The target was a DhaL domain-containing protein from Subtercola, and the sequence used may represent a single domain of it. The binding site spanned several helices, two loops adjoining them and the C-terminal tail.

Target sequence: MVVDACTSWQSSLSQDAATFPATQAQAAQSAAGAASSDSVWQPLASDMAELVALAGDTSSEGMAKGQELFTDLSTRCGEIGVTVSAG

Starting binder, a 126-residue nanobody (VHH): EVQLLESGGGLVQAGDSLRLSCAASGRTDLIRTMGWFRQAPGKEREFVAAINWSSGSTYYADSVKGRFTISRDNAKNTVYLQMNSLKPEDTAIYYCAALPAFIALPVSREEGYGYWGQGTQVTVSS

Structure prediction before any mutation:
């Protein structure tokens, strides 16, 4: 479910670089599954998938896109009652 | 729009201690890790220490292990670098930096740090 996806994403923010990519990939898969059942979740699923793909992109454009996507993800999870914040 | 402001630098004698502070403001919800880097004259910038914003896990370069301690005050959005047993080779500009929540690079890789302070000078005389 999307609640599980948002909760898993939040838990990844306390993990280190060796661990959190797998946790985030699992959250993205959960969101994609939810989006397959109900297209209202497609924007959240897209945010998560794009962030997973951008995780190694240190260019200025990659950083700006990552901030945009993280902001959108946080807003959408917050709308369903899950706080997503790294700090 | 993460803003980082370092303070606490200065001139000290070898063997002295000094504490650096870095106050974070703005989009601090984006910060996974806070780090300190330093650049001595004529040398490349190097990793010093880092702390995970939420878990409190700490990381140190071998050259400072046992002498420097990084810590965080959650209420103040501030990280500290306690520098003990300072040596002339610790002389450098010290930079506070923040690693975003969406970057999957090790904490020692400066390339992953998307937000930087302006630096504070530490000078250790013999």
């Amino acid at each position: 479910m999307v609640v599980d996806a948002c909760t898993s994403w939040q838990s990844s923010l306390s993990q280190d670089a060796a661990t959190f990519p797998a946790t985030q990939a699992q959250a993205a898969q959960s969101a994609a599954g939810a989006a397959s059942s109900d297209s209202v979740w497609q924007p959240l699923a897209s945010d998560m998938a794009e962030l997973v793909a951008l995780a190694g992109d240190t260019s200025s454009e990659g950083m700006a896109k990552g901030q945009e996507l993280f902001t959108d993800l946080s807003t959408r999870c917050g709308e369903i009652g899950v706080t997503v914040s790294a700090g | 729009e993460v803003q980082l402001l370092e303070s606490g630098g200065g001139l000290v004698q070898a063997g002295d201690s000094l504490r650096l502070s870095c106050a974070a403001s703005g989009r601090t919800d984006l910060i996974r890790t806070m780090g300190w880097f330093r650049q001595a004259p004529g040398k490349e910038r190097e990793f010093v220490a880092a702390i995970n914003w939420s878990s409190g896990s700490t990381y140190y370069a071998d050259s400072v292990k046992g002498r420097f301690t990084i810590s965080r005050d959650n209420a103040k959005n501030t990280v500290y670098l306690q520098m003990n047993s300072l040596k002339p080779e610790d002389t450098a500009i010290y930079y506070c930096a923040a690693l975003p929540a969406f970057i999957a690079l090790p904490v020692s890789r400066e390339e992953g740090y998307g937000y930087w302070g302006q630096g504070t000078q530490v000078t250790v005389s013999s």

All structures and effects on binding were computed predictions rather than measurements. Residues are numbered sequentially along each chain, not by an antibody scheme.

In the starting model, the binder's CDR1 loop hydrogen-bonded to target Thr71 through Arg27 and to the target Ala86 backbone through the backbone of Asp29. In CDR3, Phe102 lay against target Leu51, Met63, Gly66 and Gln67, while Ala104 shared a backbone hydrogen bond with target Ala55. This nanobody served as the first running best.

## Design 1: L30S, I103P, Y113E

Versus the running best, the L30S/I103P/Y113E variant was predicted to be a far weaker binder. Binder Leu30 had rested on target Gln67 and Phe70, and binder Ile103 on target Met63, which binder Tyr113 also grazed. The variant could not be placed reliably on the target. Lost hydrophobic surface or a proline-constrained CDR3 may have contributed, but the mutations were not separated.

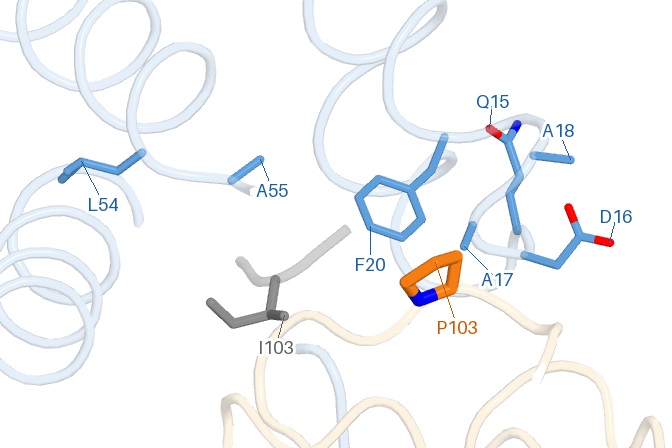
I103P, with the variant laid onto the earlier pose, showing the old side chain in gray, the new in orange and target residues including Phe20 and Ala55 in blue. The close-ups each come from a single predicted structure, whose polar contacts are dashed; the text counts only contacts that most of the models share.

## Design 2: R27L, Y113E

For variant R27L/Y113E, predicted affinity was far lower than that of the running best. Leucine could not reproduce the side-chain hydrogen bond from binder Arg27 to target Thr71, and glutamate put a charge near hydrophobic target Met63. With no trustworthy model of the complex, either explanation remained possible.

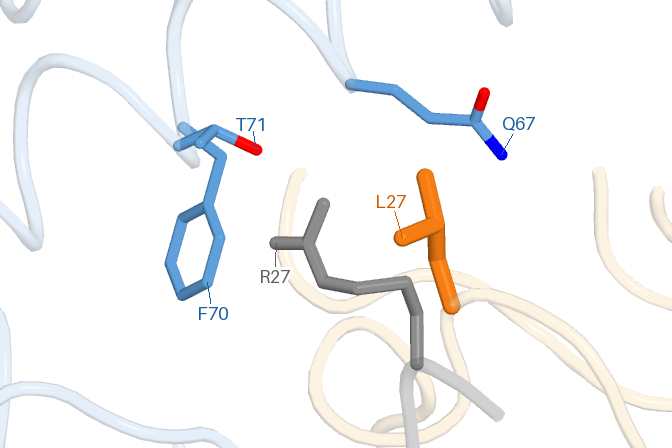
R27L with target Gln67, Phe70 and Thr71.

## Design 3: S55G, G112R

The computed effect of S55G and G112R on binding was strongly detrimental. Binder Ser55 in CDR2 had only brushed target Ser14, and binder Gly112 in CDR3 had scarcely reached target Thr58 and Met63. These marginal contacts did not explain the loss, and the variant's binding mode was uncertain. Adding or removing glycine may have altered loop shape.

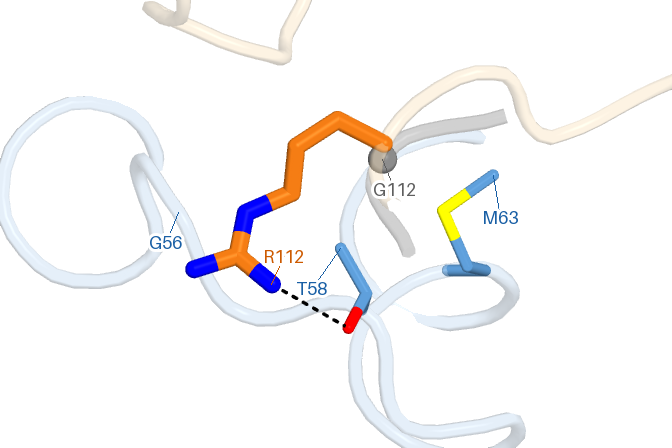
G112R with target Gly56, Thr58 and Met63.

## Design 4: N52G, I103L

With N52G and I103L in the binder, affinity was expected to hold about steady. Binder position 52 gave up faint contacts with target Leu13, Ser14 and Gln15. Binder Leu103 kept isoleucine's contact with target Met63 and reached target Ala55, against which binder Ala104 stopped packing. The exchange appeared roughly even, and the starting design remained the running best.

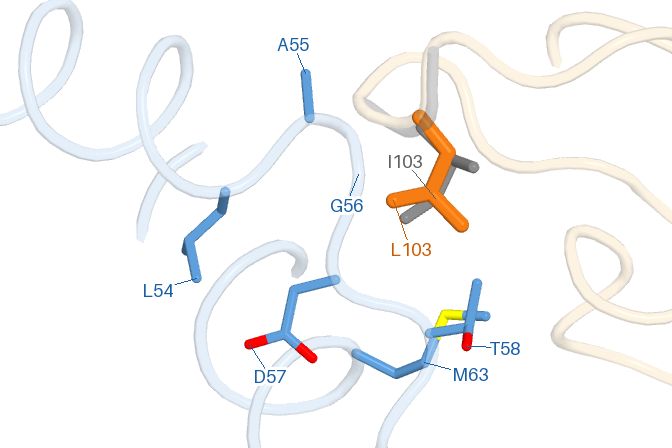
I103L with target residues including Ala55 and Met63.

## Design 5: R32I, N52D

The R32I/N52D variant was modelled as a weaker binder than the running best. Binder Ile32 retained arginine's contact with target Phe20 and added target Leu13, so lost packing was not the evident cause. Binder Asp52 now lay near target Asp16, where like charges may have repelled, although neither mutation was tested alone.

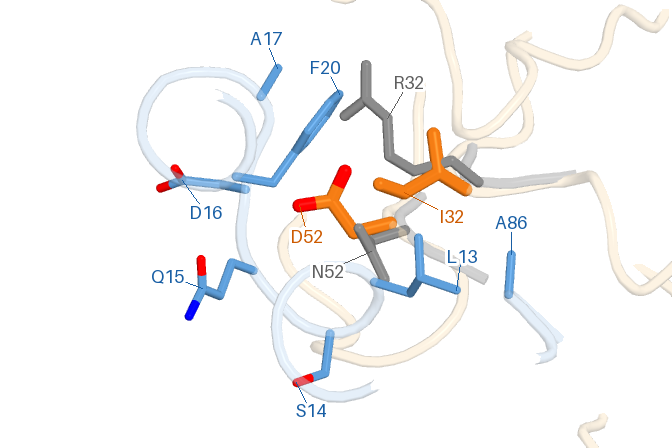
R32I and N52D with target residues including Leu13, Asp16 and Phe20.

## Design 6: I103R

Variant I103R had higher predicted affinity than the running best. Where isoleucine had simply rested on target Met63, binder Arg103 packed against target Thr58 and Met63 and hydrogen-bonded to the backbone of target Asp57, Thr58 and Ser59. Binder Tyr115 also gained packing against target Met63 and Gln67. Arginine probably suited this spot because its aliphatic stem preserved nonpolar contact while its guanidinium group reached the loop's carbonyls, which neither isoleucine nor leucine could hydrogen-bond to. I103R was carried forward.

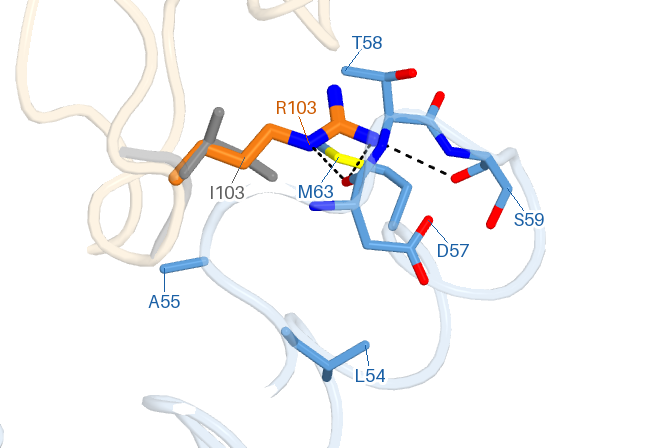
I103R with target residues including Asp57, Thr58, Ser59 and Met63.

## Design 7: A104G

The predicted effect of A104G on binding was roughly neutral. Binder Gly104 kept the backbone hydrogen bond to target Ala55 but lost alanine's packing against target Phe20 and Ala55. Elsewhere, binder Arg32 and Asn52 gained hydrogen bonds to the backbone of target Gln15 and Leu13, respectively, while binder Asp29 and Arg103 lost some packing. The methyl group thus seemed dispensable, but the mutation was not adopted.

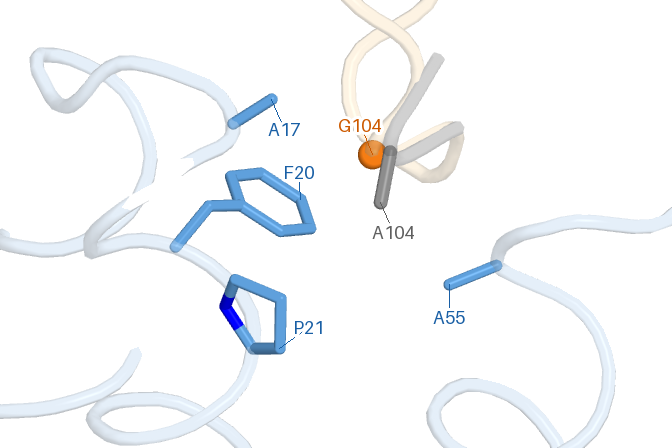
A104G with target Ala17, Phe20, Pro21 and Ala55.

## Design 8: R27H, F102I, L105V

A binder carrying R27H, F102I and L105V was predicted to fall sharply in affinity. No dependable complex emerged. All three mutations shortened or shrank interface side chains: binder Arg27 had bonded to target Thr71, binder Leu105 had touched target Thr58, and binder Phe102 had covered the patch around target Gly66. Losing the aromatic ring was a plausible cause, though not an isolated one.

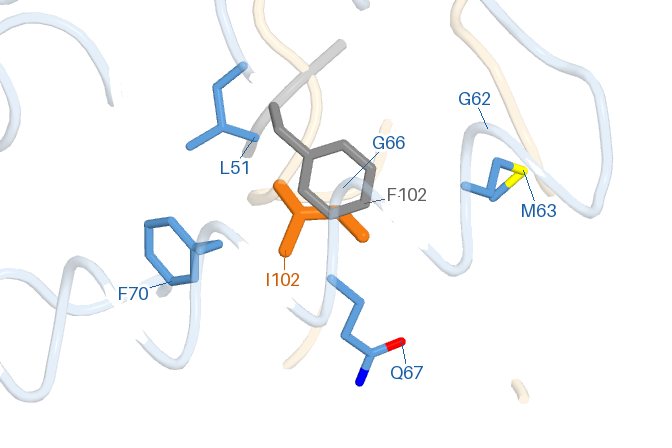
F102I with target residues including Leu51, Met63, Gly66 and Gln67.

## Design 9: S54L, A101V

Against the running best, the S54L/A101V variant was predicted to be the stronger binder. Binder Leu54 packed against target Leu13, Ser14 and Ala86, where serine had made only glancing contacts. Binder Val101 kept alanine's contact with target Phe70 and also reached target Leu13. Binder Arg32 exchanged packing on that leucine for a hydrogen bond to the target Ser12 backbone, and binder Trp53 lost its contact with target Gly87. Better hydrophobic coverage of target Leu13 probably explained the joint gain, and both mutations were kept.

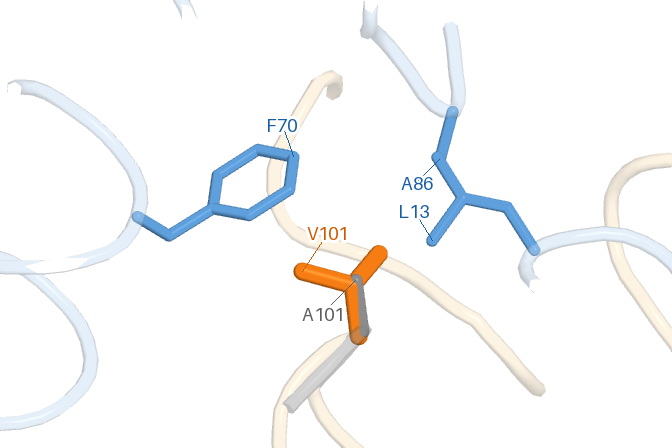
A101V with target Leu13, Phe70 and Ala86.

## Design 10: R32H, A104G, Y115W

For variant R32H/A104G/Y115W, computed affinity was higher than that of the running best. Binder His32 lost arginine's bond to target Ser12 but kept those to the backbone of target Leu13 and Gln15, and its packing extended from target Phe20 to Leu13 and Ala17. Binder Gly104 left target Phe20 while retaining its backbone bond. Binder Trp115 lay against target Met63 and Gln67 without tyrosine's hydrogen bond, and binder Tyr59 gained one to target Asp16.

The earlier neutrality of A104G suggested that the new rings mattered more, but no variant isolated either. All three mutations were carried forward.

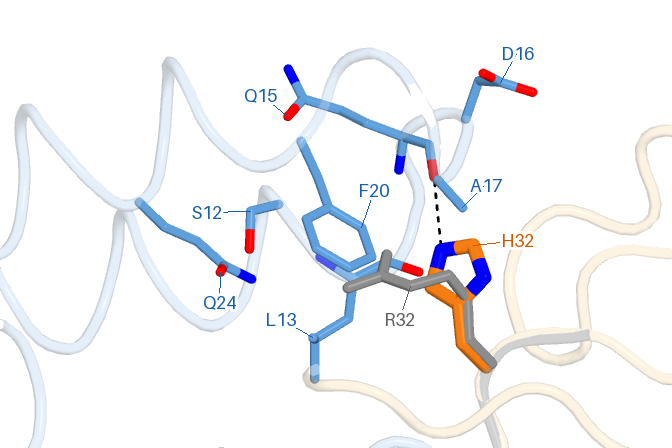
R32H with target residues including Leu13, Gln15, Ala17 and Phe20.

## Design 11: N52S

The modelled effect of N52S on binding was about neutral. Binder Asn52 had only skimmed target Leu13, Ser14 and Gln15, and serine made no consistent contact. Binder Ser55 also lost its packing against target Ser14. Position 52 appeared to contribute little, and asparagine was retained.

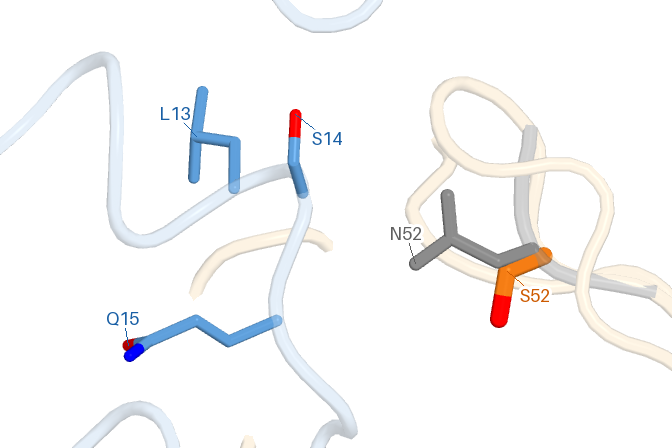
N52S with target Leu13, Ser14 and Gln15.

## Design 12: L54S, V101P, G104A

With L54S, V101P and G104A, the binder's affinity was expected to fall. Binder positions 54 and 101 both stopped packing against target Leu13, and binder Tyr59 lost its bond to target Asp16. New contacts did not compensate, although binder Pro101 reached target Ala86 and made a backbone hydrogen bond to target Gln24, and binder Ala104 met target Phe20 and Pro21. The result was consistent with a benefit from covering target Leu13.

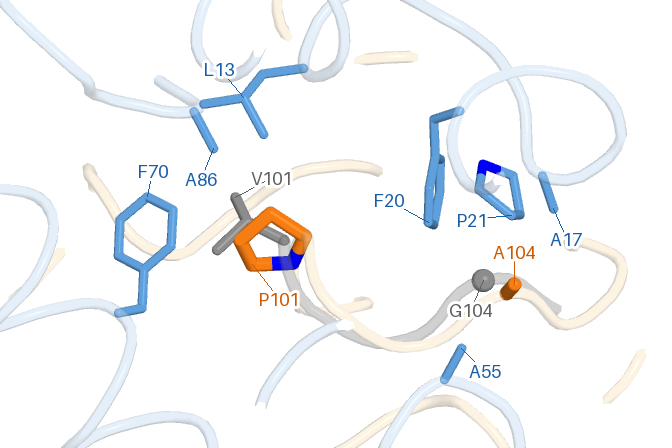
V101P and G104A with target residues including Leu13, Phe20, Pro21 and Phe70.

## Design 13: G104F

Versus the running best, the G104F variant was predicted to bind far more weakly. Binder Phe104 kept the backbone bond to target Ala55 and added packing against target Phe20, Pro21 and Ala55. However, binder His32, Tyr59 and Arg103 lost contacts with target Ala17, Asp16 and Met63, respectively. Since glycine and alanine were both tolerated, the ring was probably too bulky and displaced neighbouring parts of the interface.

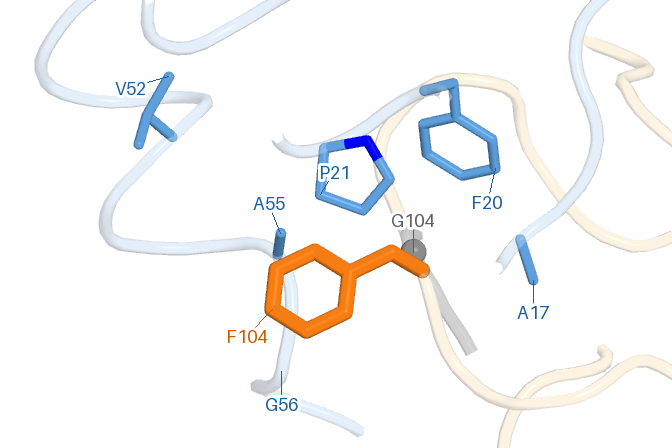
G104F with target residues including Phe20, Pro21 and Ala55.

## Design 14: H32R, R103I

Variant H32R/R103I, which restored two starting residues, had lower predicted affinity than the running best. Binder Ile103 still touched target Met63 but made no hydrogen bonds to the target's Asp57–Ser59 loop. Binder Arg32 lacked histidine's bond to target Leu13 and its contact with target Ala17, and binder Tyr59 lost its bond to target Asp16. The decline agreed with design 6, though the share due to H32R was unresolved.

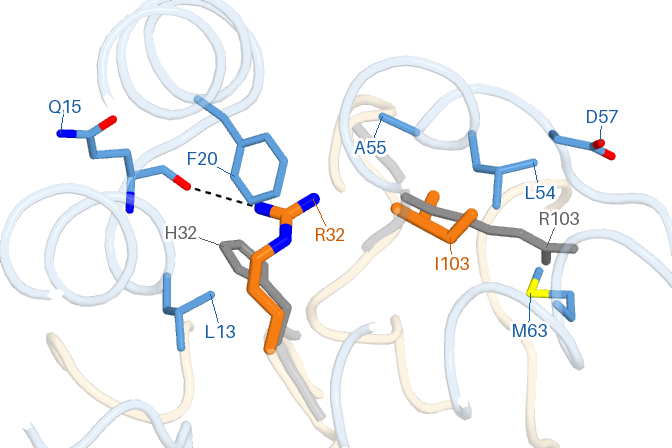
H32R and R103I with target residues including Leu13, Gln15, Asp57 and Met63.

## Design 15: L54A, F102V

The computed effect of L54A and F102V on binding was detrimental. Binder Ala54 touched target Ser14 instead of Leu13 and Ala86. Binder Val102 still met target Leu51 and Gly66 but fell short of Met63 and Gln67, and binder Asp29 lost its backbone bond to target Ala86. The smaller side chains probably left hydrophobic surface uncovered at one or both sites.

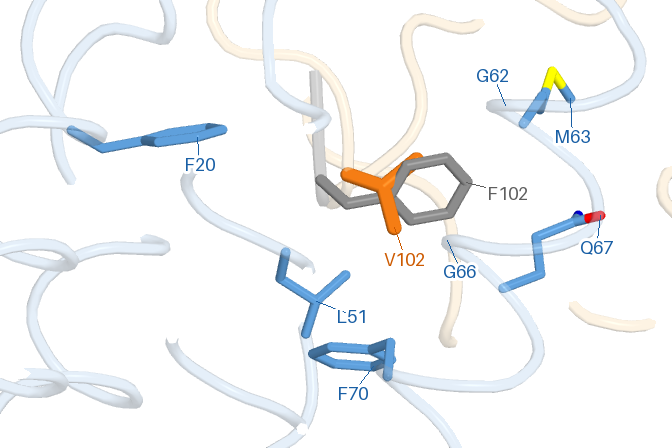
F102V with target residues including Leu51, Met63, Gly66 and Gln67.

## Design 16: L30R, R103L

With L30R and R103L in place, affinity was predicted to drop steeply. Binder Arg30 stayed on target Phe70 but left target Gln67, and it bonded to target Thr71 while binder Arg27 ceased to. Binder Leu103 packed only against target Ala55, forfeiting arginine's loop hydrogen bonds, and binder Gly104 and Tyr59 lost their hydrogen bonds too. This broad loss of polar contacts probably accounted for the result.

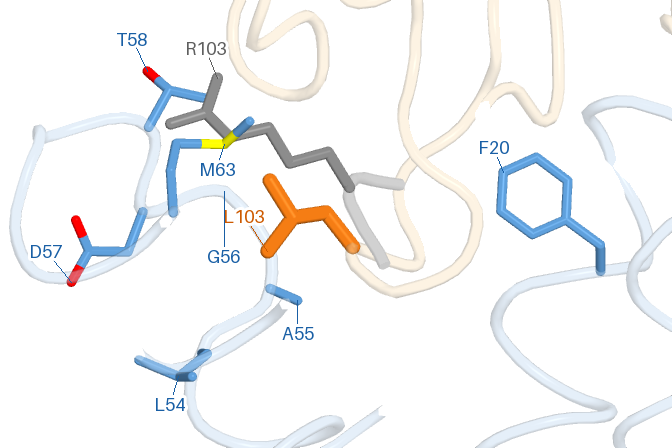
R103L with target residues including Ala55, Asp57, Thr58 and Met63.

## Overall result

Design 10 was the best overall. It carried R32H, S54L, A101V, I103R, A104G and Y115W, had a confidently modelled interface, and was predicted to bind far better than the starting nanobody.

Final sequence: EVQLLESGGGLVQAGDSLRLSCAASGRTDLIHTMGWFRQAPGKEREFVAAINWLSGSTYYADSVKGRFTISRDNAKNTVYLQMNSLKPEDTAIYYCAALPVFRGLPVSREEGYGWWGQGTQVTVSS

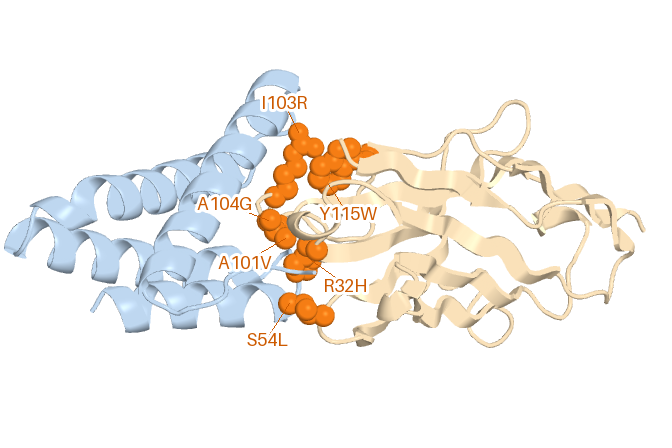
The final complex, with the target in pale blue, the binder in pale orange and side chains that differ from the start as orange spheres.

The predictions favored an interface centred on the binder's CDR3. The clearest evidence supported arginine at 103, bonding to the backbone of target Asp57–Ser59, and glycine or alanine at 104, pairing with the backbone of target Ala55. Combined mutations further supported binder Phe102 over target Gly66, hydrophobic binder Leu54 and Val101 around target Leu13, and binder His32, which offered both packing and hydrogen bonds near target Gln15 and Phe20. The favored designs also kept binder Arg27 at target Thr71, binder Leu30 at target Phe70, and an aromatic residue at binder position 115 against target Met63 and Gln67.

The predictions disfavored a bulky ring at binder position 104 and, in combination, smaller side chains at 54 and 102 or a nonpolar replacement for Arg103. Variants with an acidic residue at binder position 52 or 113, or arginine at 30 or 112, also fared poorly, although none of those mutations was tested alone.